# Designing a nanobody against a pyrin domain-containing protein

The target is a pyrin domain-containing protein from Elopomorpha, and its sequence here may cover only one domain.

Target: MPKSVRDRIIAVLDTLSKKQLIVFKHKLSELKIIGYGLIEKEITVQITQRLVSKFTEARAIARTAEVLRAIGLQDEADSLEQGENDRK

Starting nanobody (VHH): QVQLVESGGGLVQAEGSLRLSCLVSGDVFESAALGWYRQAPGKQREFVARIGRSGRISYADSVRGRFTISKDNSKKTLYLQMGSLQPEDTAVYYCRLNDDDVYWGQGTQVTVSS

Folding the sequences together gives this model.
Amino acid sequence: MPKSVRDRIIAVLDTLSKKQLIVFKHKLSELKIIGYGLIEKEITVQITQRLVSKFTEARAIARTAEVLRAIGLQDEADSLEQGENDRK
Amino acid sequence: QVQLVESGGGLVQAEGSLRLSCLVSGDVFESAALGWYRQAPGKQREFVARIGRSGRISYADSVRGRFTISKDNSKKTLYLQMGSLQPEDTAVYYCRLNDDDVYWGQGTQVTVSS
Repeated sequence: MPKSVRDRIIAVLDTLSKKQLIVFKHKLSELKIIGYGLIEKEITVQITQRLVSKFTEARAIARTAEVLRAIGLQDEADSLEQGENDRK
Repeated sequence: QVQLVESGGGLVQAEGSLRLSCLVSGDVFESAALGWYRQAPGKQREFVARIGRSGRISYADSVRGRFTISKDNSKKTLYLQMGSLQPEDTAVYYCRLNDDDVYWGQGTQVTVSS
């Protein structure tokens, strides 16, 4: 059963350690995607909604994967982009 | 201090089943994201199955329908029930725990003979 773009992003972010999620949030701010002050206390569902609103569903997977790679989370980025949730 | 100990690996014939266990020491088990990864000789480590912090379960496409991930909070144990095993499932299987930091087990060998 295919998962939505939002569900795919939530599923990956939901697996990050607390330190990894903090680094992810800071990278979003560093890249000027979403300001850290807006997302500092948000949970993965809220952050995901902002990502999809910012990039549209068409681009949100690729852009989120770029941020994950930028902080060294290659396995998570590959999992998100390989369409394990979308094609399968 | 978090330690992960995998067990349950071994040699099994194709179409067989195995259950892997990962015993976690420490108080972080219930709040953590948990997962299984595997690495075959000469290949990069790959994702197999995960339970996220909210309880969401994900599987790699190559194992969906054949493998089942589960956990028992009272025993602090993560499980992977592997069915319909094929030679391409041969690998070292690693348990991973994500809480404040990322922790890995030492791995357990699974060998599926044809």

Residues are numbered sequentially along each chain, without an antibody numbering scheme. All structures and binding effects below are computed predictions, and none has been measured.

The site is largely helical. The target's Asp14 and Thr15 meet the nanobody's CDR2 loop, and Thr15 also touches CDR1. CDR3 follows the target from Thr15 to Lys19, pairing aspartates with Lys18 and Lys19. On another helix, the target's Asp75, Glu76 and Ser79 meet nanobody arginines.

Every mutation is in the nanobody. Each mutant is built on, and compared with, the working design, meaning the best so far.

## 1. Ala33Tyr

Ala33, in CDR1, rests against the target's Thr15. With tyrosine here, predicted binding is greatly reduced, and no reliable bound arrangement emerges. A methyl group in contact with the target probably leaves too little room for an aromatic ring. Alanine stays.

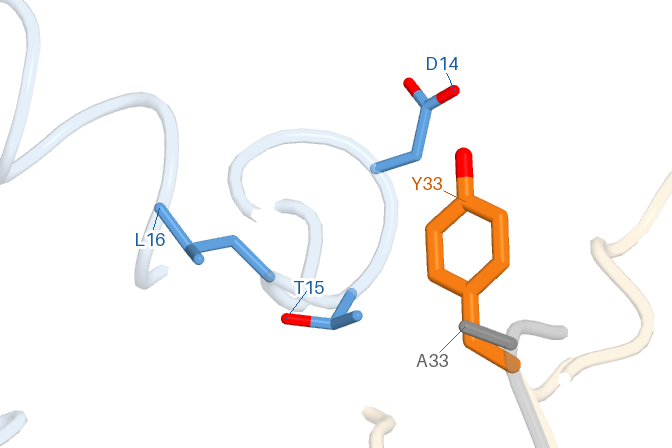
Ala33Tyr near the target's Asp14, Thr15 and Leu16, with the old side chain gray, the new one orange and target residues blue. Each close-up shows one of several predicted models, with close polar atoms joined by dashes; the text follows the consensus of the predictions, so the two can differ.

## 2. Gly55Met and Ile57Trp

In CDR2, Gly55 has no lasting contact with the target, while Ile57 only grazes its Lys3. Predicted binding is essentially unchanged, so neither mutation is kept. Met55 finds no partner, and Trp57 lies against the target's Lys88. The nanobody's Arg56 gains a salt bridge to the target's Asp7, while hydrogen bonds around Asp14 are both lost and gained. These changes may cancel.

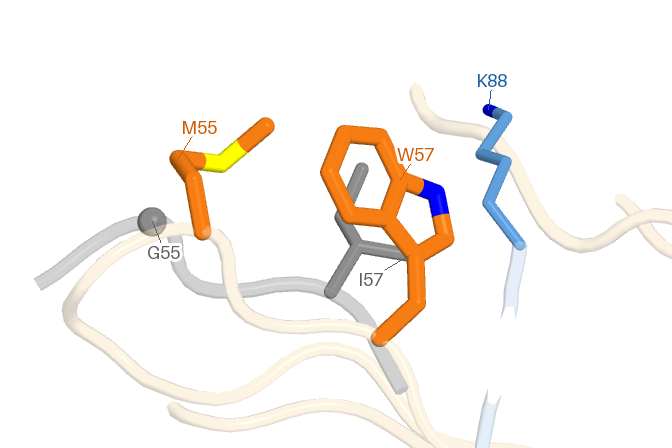
Gly55Met and Ile57Trp, with the target's Lys88.

## 3. Tyr59Phe

Tyr59, in CDR2, makes no persistent contact with the target. Removing its hydroxyl leaves predicted binding about the same. Phenylalanine makes no contact either, suggesting that the hydroxyl contributes little to the interface. Tyrosine is retained.

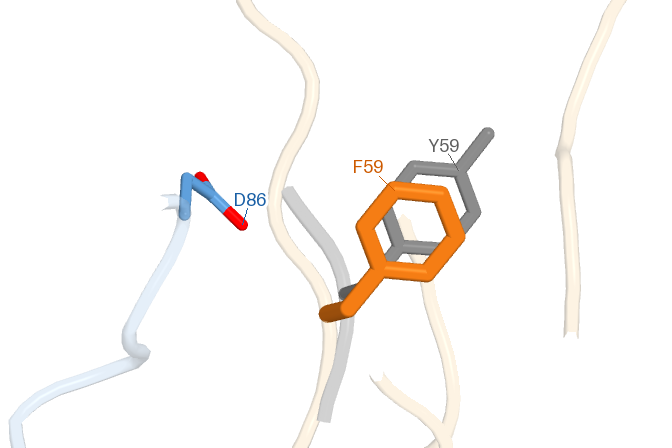
Tyr59Phe, with the target's Asp86.

## 4. Ser31Ala and Ala33Ile

Both positions are in CDR1, where Ser31 does not engage the target and Ala33 touches its Thr15. Predicted binding is sharply reduced, and the complex cannot be modelled with confidence. The effects cannot be separated, but crowding by the branched isoleucine would fit the tyrosine result at position 33. Both mutations are dropped.

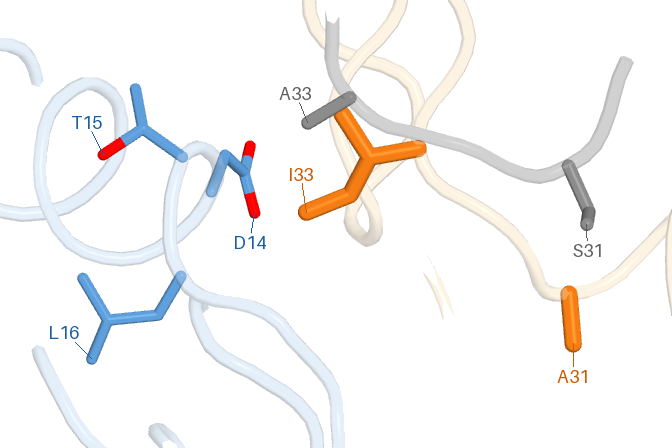
Ser31Ala and Ala33Ile, with the target's Asp14, Thr15 and Leu16.

## 5. Gly55His

Gly55 has neither a side chain nor a regular partner on the target. Histidine leaves predicted binding effectively unchanged and is not adopted. Like methionine, it forms no stable contact, so this CDR2 position seems to accept bulk without using it at the interface.

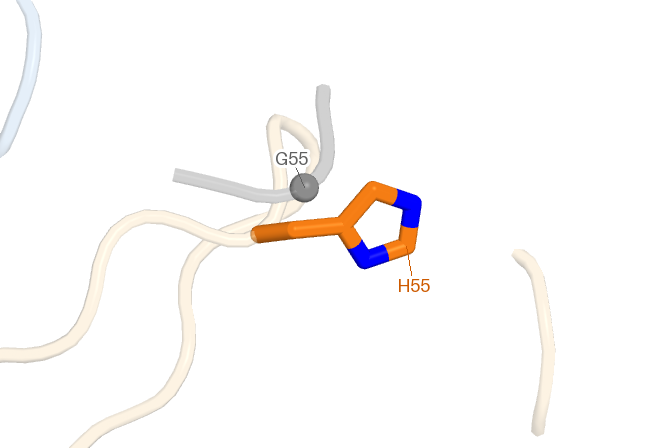
Gly55His, with no target residue near enough to draw.

## 6. Arg56Phe

Arg56, in CDR2, lies against the target's Ile10. Predicted binding is improved, and this mutant becomes the working design. The phenylalanine ring contacts the target's Lys3 and Ala11, although the backbones of nanobody residues 53 and 54 lose hydrogen bonds to Asp14. An uncharged side chain may suit this spot, which has nonpolar surface and a positively charged lysine nearby.

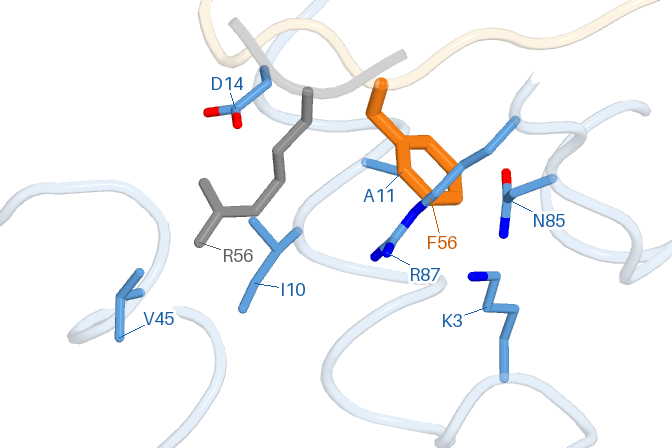
Arg56Phe among target residues including Lys3, Ile10, Ala11 and Asp14.

## 7. Phe56Ser

Phe56 now sits on the target's Lys3 and Ala11. Shrinking it to serine leaves predicted binding roughly unchanged. Serine still touches Ala11 and makes a hydrogen bond to Lys3. The ring therefore seems dispensable in this setting, and the previous gain may owe much to removing arginine. The working design keeps Phe56.

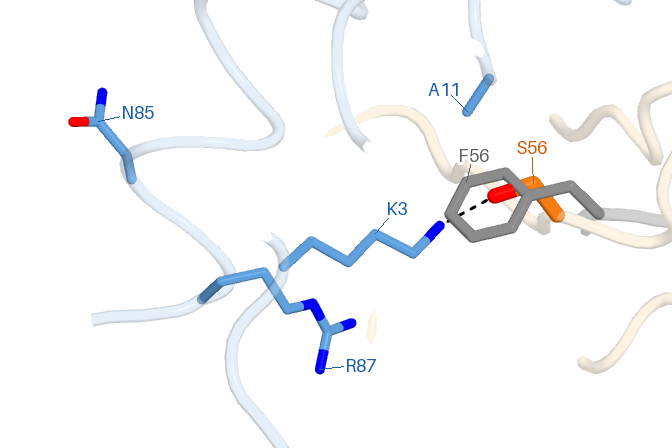
Phe56Ser, with the target's Lys3, Ala11, Asn85 and Arg87.

## 8. Ser54Leu and Gly55Leu

In CDR2, Ser54 hydrogen-bonds to the target's Asp14, while Gly55 has no partner. With two leucines, predicted binding is improved, and both are carried forward.

Leu54 lies against Asp14 and bonds to it through its backbone. The nanobody's Arg53 also gains hydrogen bonds to Asp14, while Phe56 leaves the target's Lys3. Leu55 makes no lasting contact, but replacing a flexible glycine could affect the loop's shape. The pair may seat CDR2 better, and neither mutation can be credited alone.

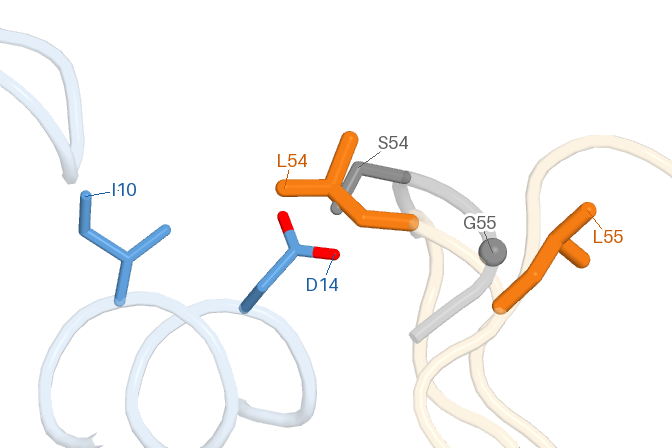
Ser54Leu and Gly55Leu, with the target's Ile10 and Asp14.

## 9. Ser58Ile

Ser58, further along CDR2, has no consistent contact with the target. Isoleucine improves predicted binding and joins the working design. It reaches the target's Ala11 and Val12, and the nanobody's Phe56 gains contact with Asp7. The likely benefit is that a branched hydrocarbon side chain covers a nonpolar patch that serine left unused.

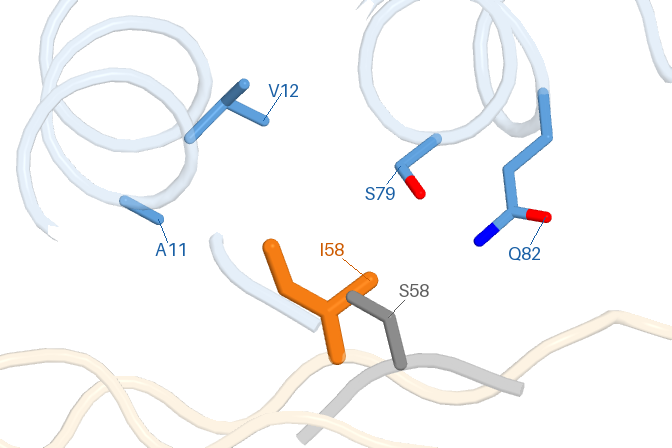
Ser58Ile, with the target's Ala11, Val12, Ser79 and Gln82.

## 10. Gly52Arg and Tyr59Gln

Gly52, in CDR2, just brushes the target's Asp14 and Thr15. In the working design, Tyr59 makes a backbone hydrogen bond to the target's Gln82. Predicted binding is heavily reduced, with no dependable placement of the nanobody, and the pair is discarded. Arginine may not fit where even glycine reaches the target, although losing the ring at position 59 could also matter.

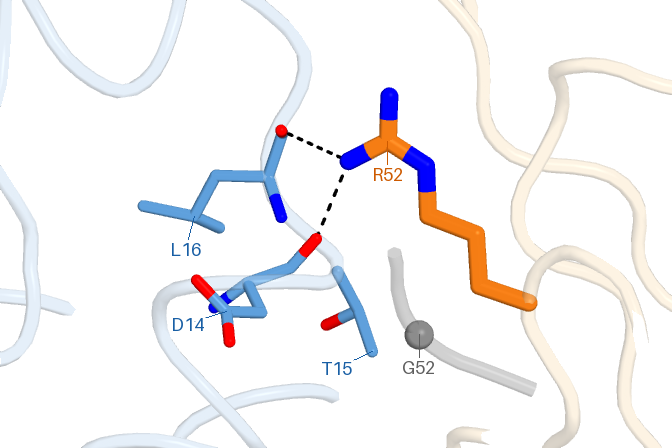
Gly52Arg, with the target's Asp14, Thr15 and Leu16.

## 11. Phe56Tyr and Ile58Ser

Phe56 touches the target's Pro2, Asp7 and Ala11, and Ile58 covers Ala11 and Val12. Predicted binding is reduced, so both residues stay as they were. Tyr56 keeps Ala11 and hydrogen-bonds to Asp7, but Ser58 loses hold of the target. The nanobody's Tyr59 and Asp61 also release Gln82. Undoing the beneficial isoleucine is a plausible cause, while tyrosine's share is unknown.

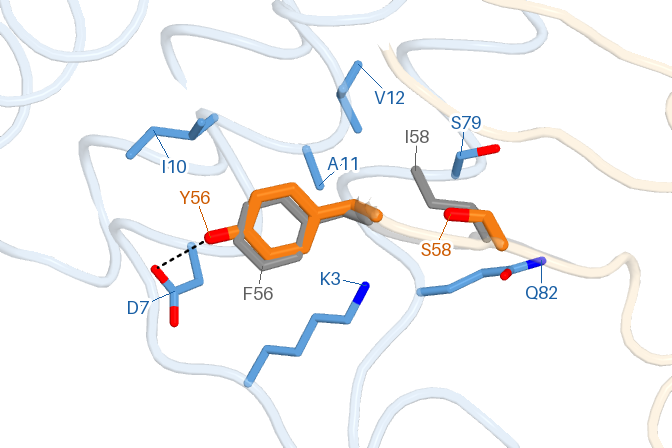
Phe56Tyr and Ile58Ser among target residues including Asp7, Ala11, Val12 and Gln82.

## 12. Arg50Asn and Asp99Ile

Arg50, in CDR2, rests on the target's Thr15 and hydrogen-bonds to its Ser79. Asp99, in CDR3, pairs backbone to backbone with the target's Lys18. This mutant shows greatly reduced predicted binding and is set aside.

The nanobody shifts on the target. Asn50 keeps Thr15 but loses Ser79, and the backbone of Ile99 bonds to Ser17 instead of Lys18. Disturbing two anchors together may explain the size of the loss.

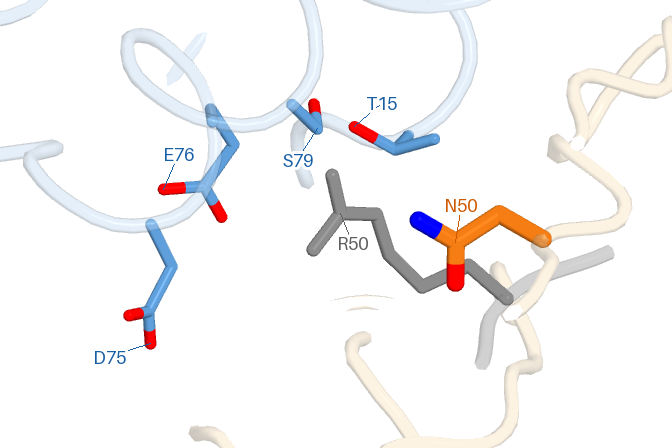
Arg50Asn, with the target's Thr15, Asp75, Glu76 and Ser79.

## 13. Leu54Asn and Phe56Leu

Leu54 lies on the target's Asp14 and bonds to it through its backbone, while Phe56 spans Pro2, Asp7 and Ala11. Predicted binding is strongly reduced, and neither mutation is kept. Asn54 still touches and hydrogen-bonds to Asp14, but the backbone bonds from nanobody residues 53 and 54 to that side chain disappear. Leu56 retains only Ala11. CDR2 may sit less well, though these contacts do not fully explain so large a drop.

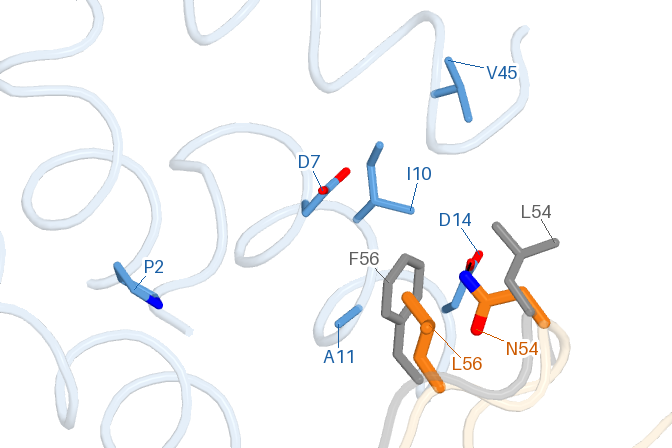
Leu54Asn and Phe56Leu among target residues including Pro2, Asp7, Ala11 and Asp14.

## 14. Arg50Ala

Arg50 links the target's Thr15 and Ser79. Cutting it back to alanine reduces predicted binding, so arginine stays. Ala50 hardly reaches Thr15, and the Ser79 bond is gone. Nearby contacts rearrange, with framework residue Phe47 leaving the target's Asp75. As with asparagine, the side chain is probably too short to span the two helices. Arginine's charge may also suit the target's nearby Asp75 and Glu76.

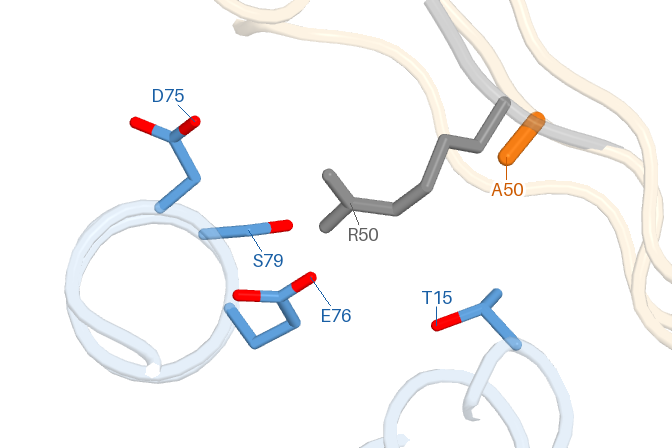
Arg50Ala, with the target's Thr15, Asp75, Glu76 and Ser79.

## 15. Leu54Tyr

Leu54 meets the target's Asp14 through both packing and a backbone hydrogen bond. With tyrosine, predicted binding is reduced, and leucine is retained. Tyr54 still lies against Asp14, but the backbone bond is lost. The larger, rigid side chain may pull the loop out of the geometry that bond needs.

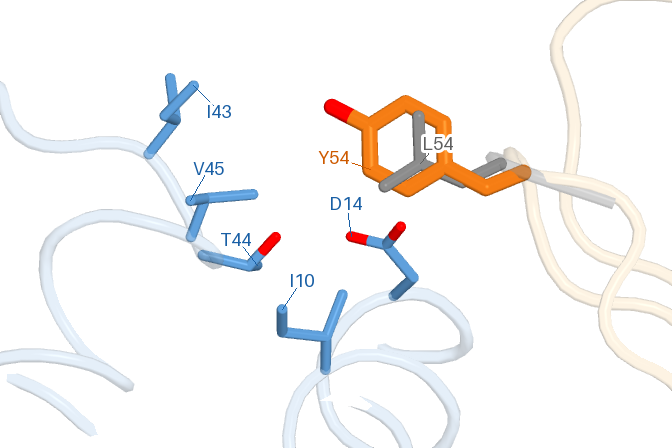
Leu54Tyr, with the target's Ile10, Asp14, Ile43, Thr44 and Val45.

## 16. Leu54Arg and Phe56Tyr

Leu54 holds the target's Asp14, and Phe56 contacts Pro2, Asp7 and Ala11. Predicted binding is reduced, leaving the working design as it was.

Arg54 forms a salt bridge with Asp14 and a hydrogen bond to the target's Thr44, while Tyr56 rests on Ile10 and Ala11. However, the nanobody loses backbone bonds from residues 53 and 54 to Asp14, and from Tyr59 to Gln82. The new polar contacts apparently do not compensate, although either mutation could be responsible.

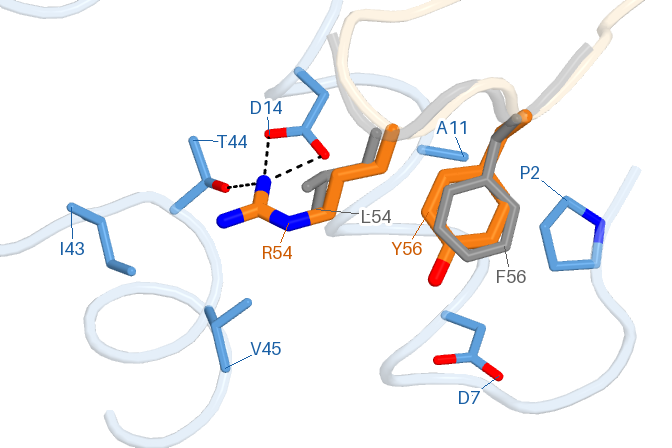
Leu54Arg and Phe56Tyr among target residues including Asp7, Ala11, Asp14 and Thr44.

## The final design and what the target wants

The best design overall is mutant 9, which carries Ser54Leu, Gly55Leu, Arg56Phe and Ser58Ile, all in CDR2. Its predicted binding is greatly improved over the start, and its interface is modelled with moderate confidence.

Final nanobody: QVQLVESGGGLVQAEGSLRLSCLVSGDVFESAALGWYRQAPGKQREFVARIGRLLFIIYADSVRGRFTISKDNSKKTLYLQMGSLQPEDTAVYYCRLNDDDVYWGQGTQVTVSS

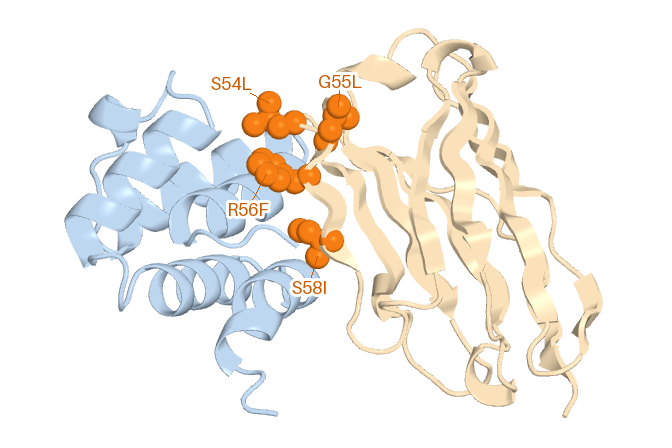
The final complex, with the target pale blue, the nanobody pale orange and side chains that differ from the start as orange spheres.

The predictions favor a CDR2 that fits closely along the target's helix from Asp7 to Thr15. They support a branched nonpolar residue, isoleucine, at position 58 to cover Ala11 and Val12. Position 56 does better with phenylalanine than arginine, though serine matches it in the one setting tested. Leucine at 54, introduced together with Leu55, accompanies backbone hydrogen bonding to the target's Asp14. Position 55 itself makes no steady contact.

They also favor keeping the long, positively charged Arg50 between the target's Thr15 and Ser79. CDR3 supplies the other side of the modelled interface: Arg96 pairs with the target's Glu76, Asn98 and Asp99 bond to its backbone, and Asp100 and Asp101 pair with Lys18 and Lys19. These CDR3 roles rest mainly on the structure, since none was mutated alone.

The predictions argue against bulk at position 33, and probably at 52, where the nanobody approaches Thr15. They also disfavor shortening Arg50 or replacing Leu54 with tyrosine and, less certainly, with asparagine or arginine. A new polar contact is not expected to help if it costs the loop its fit.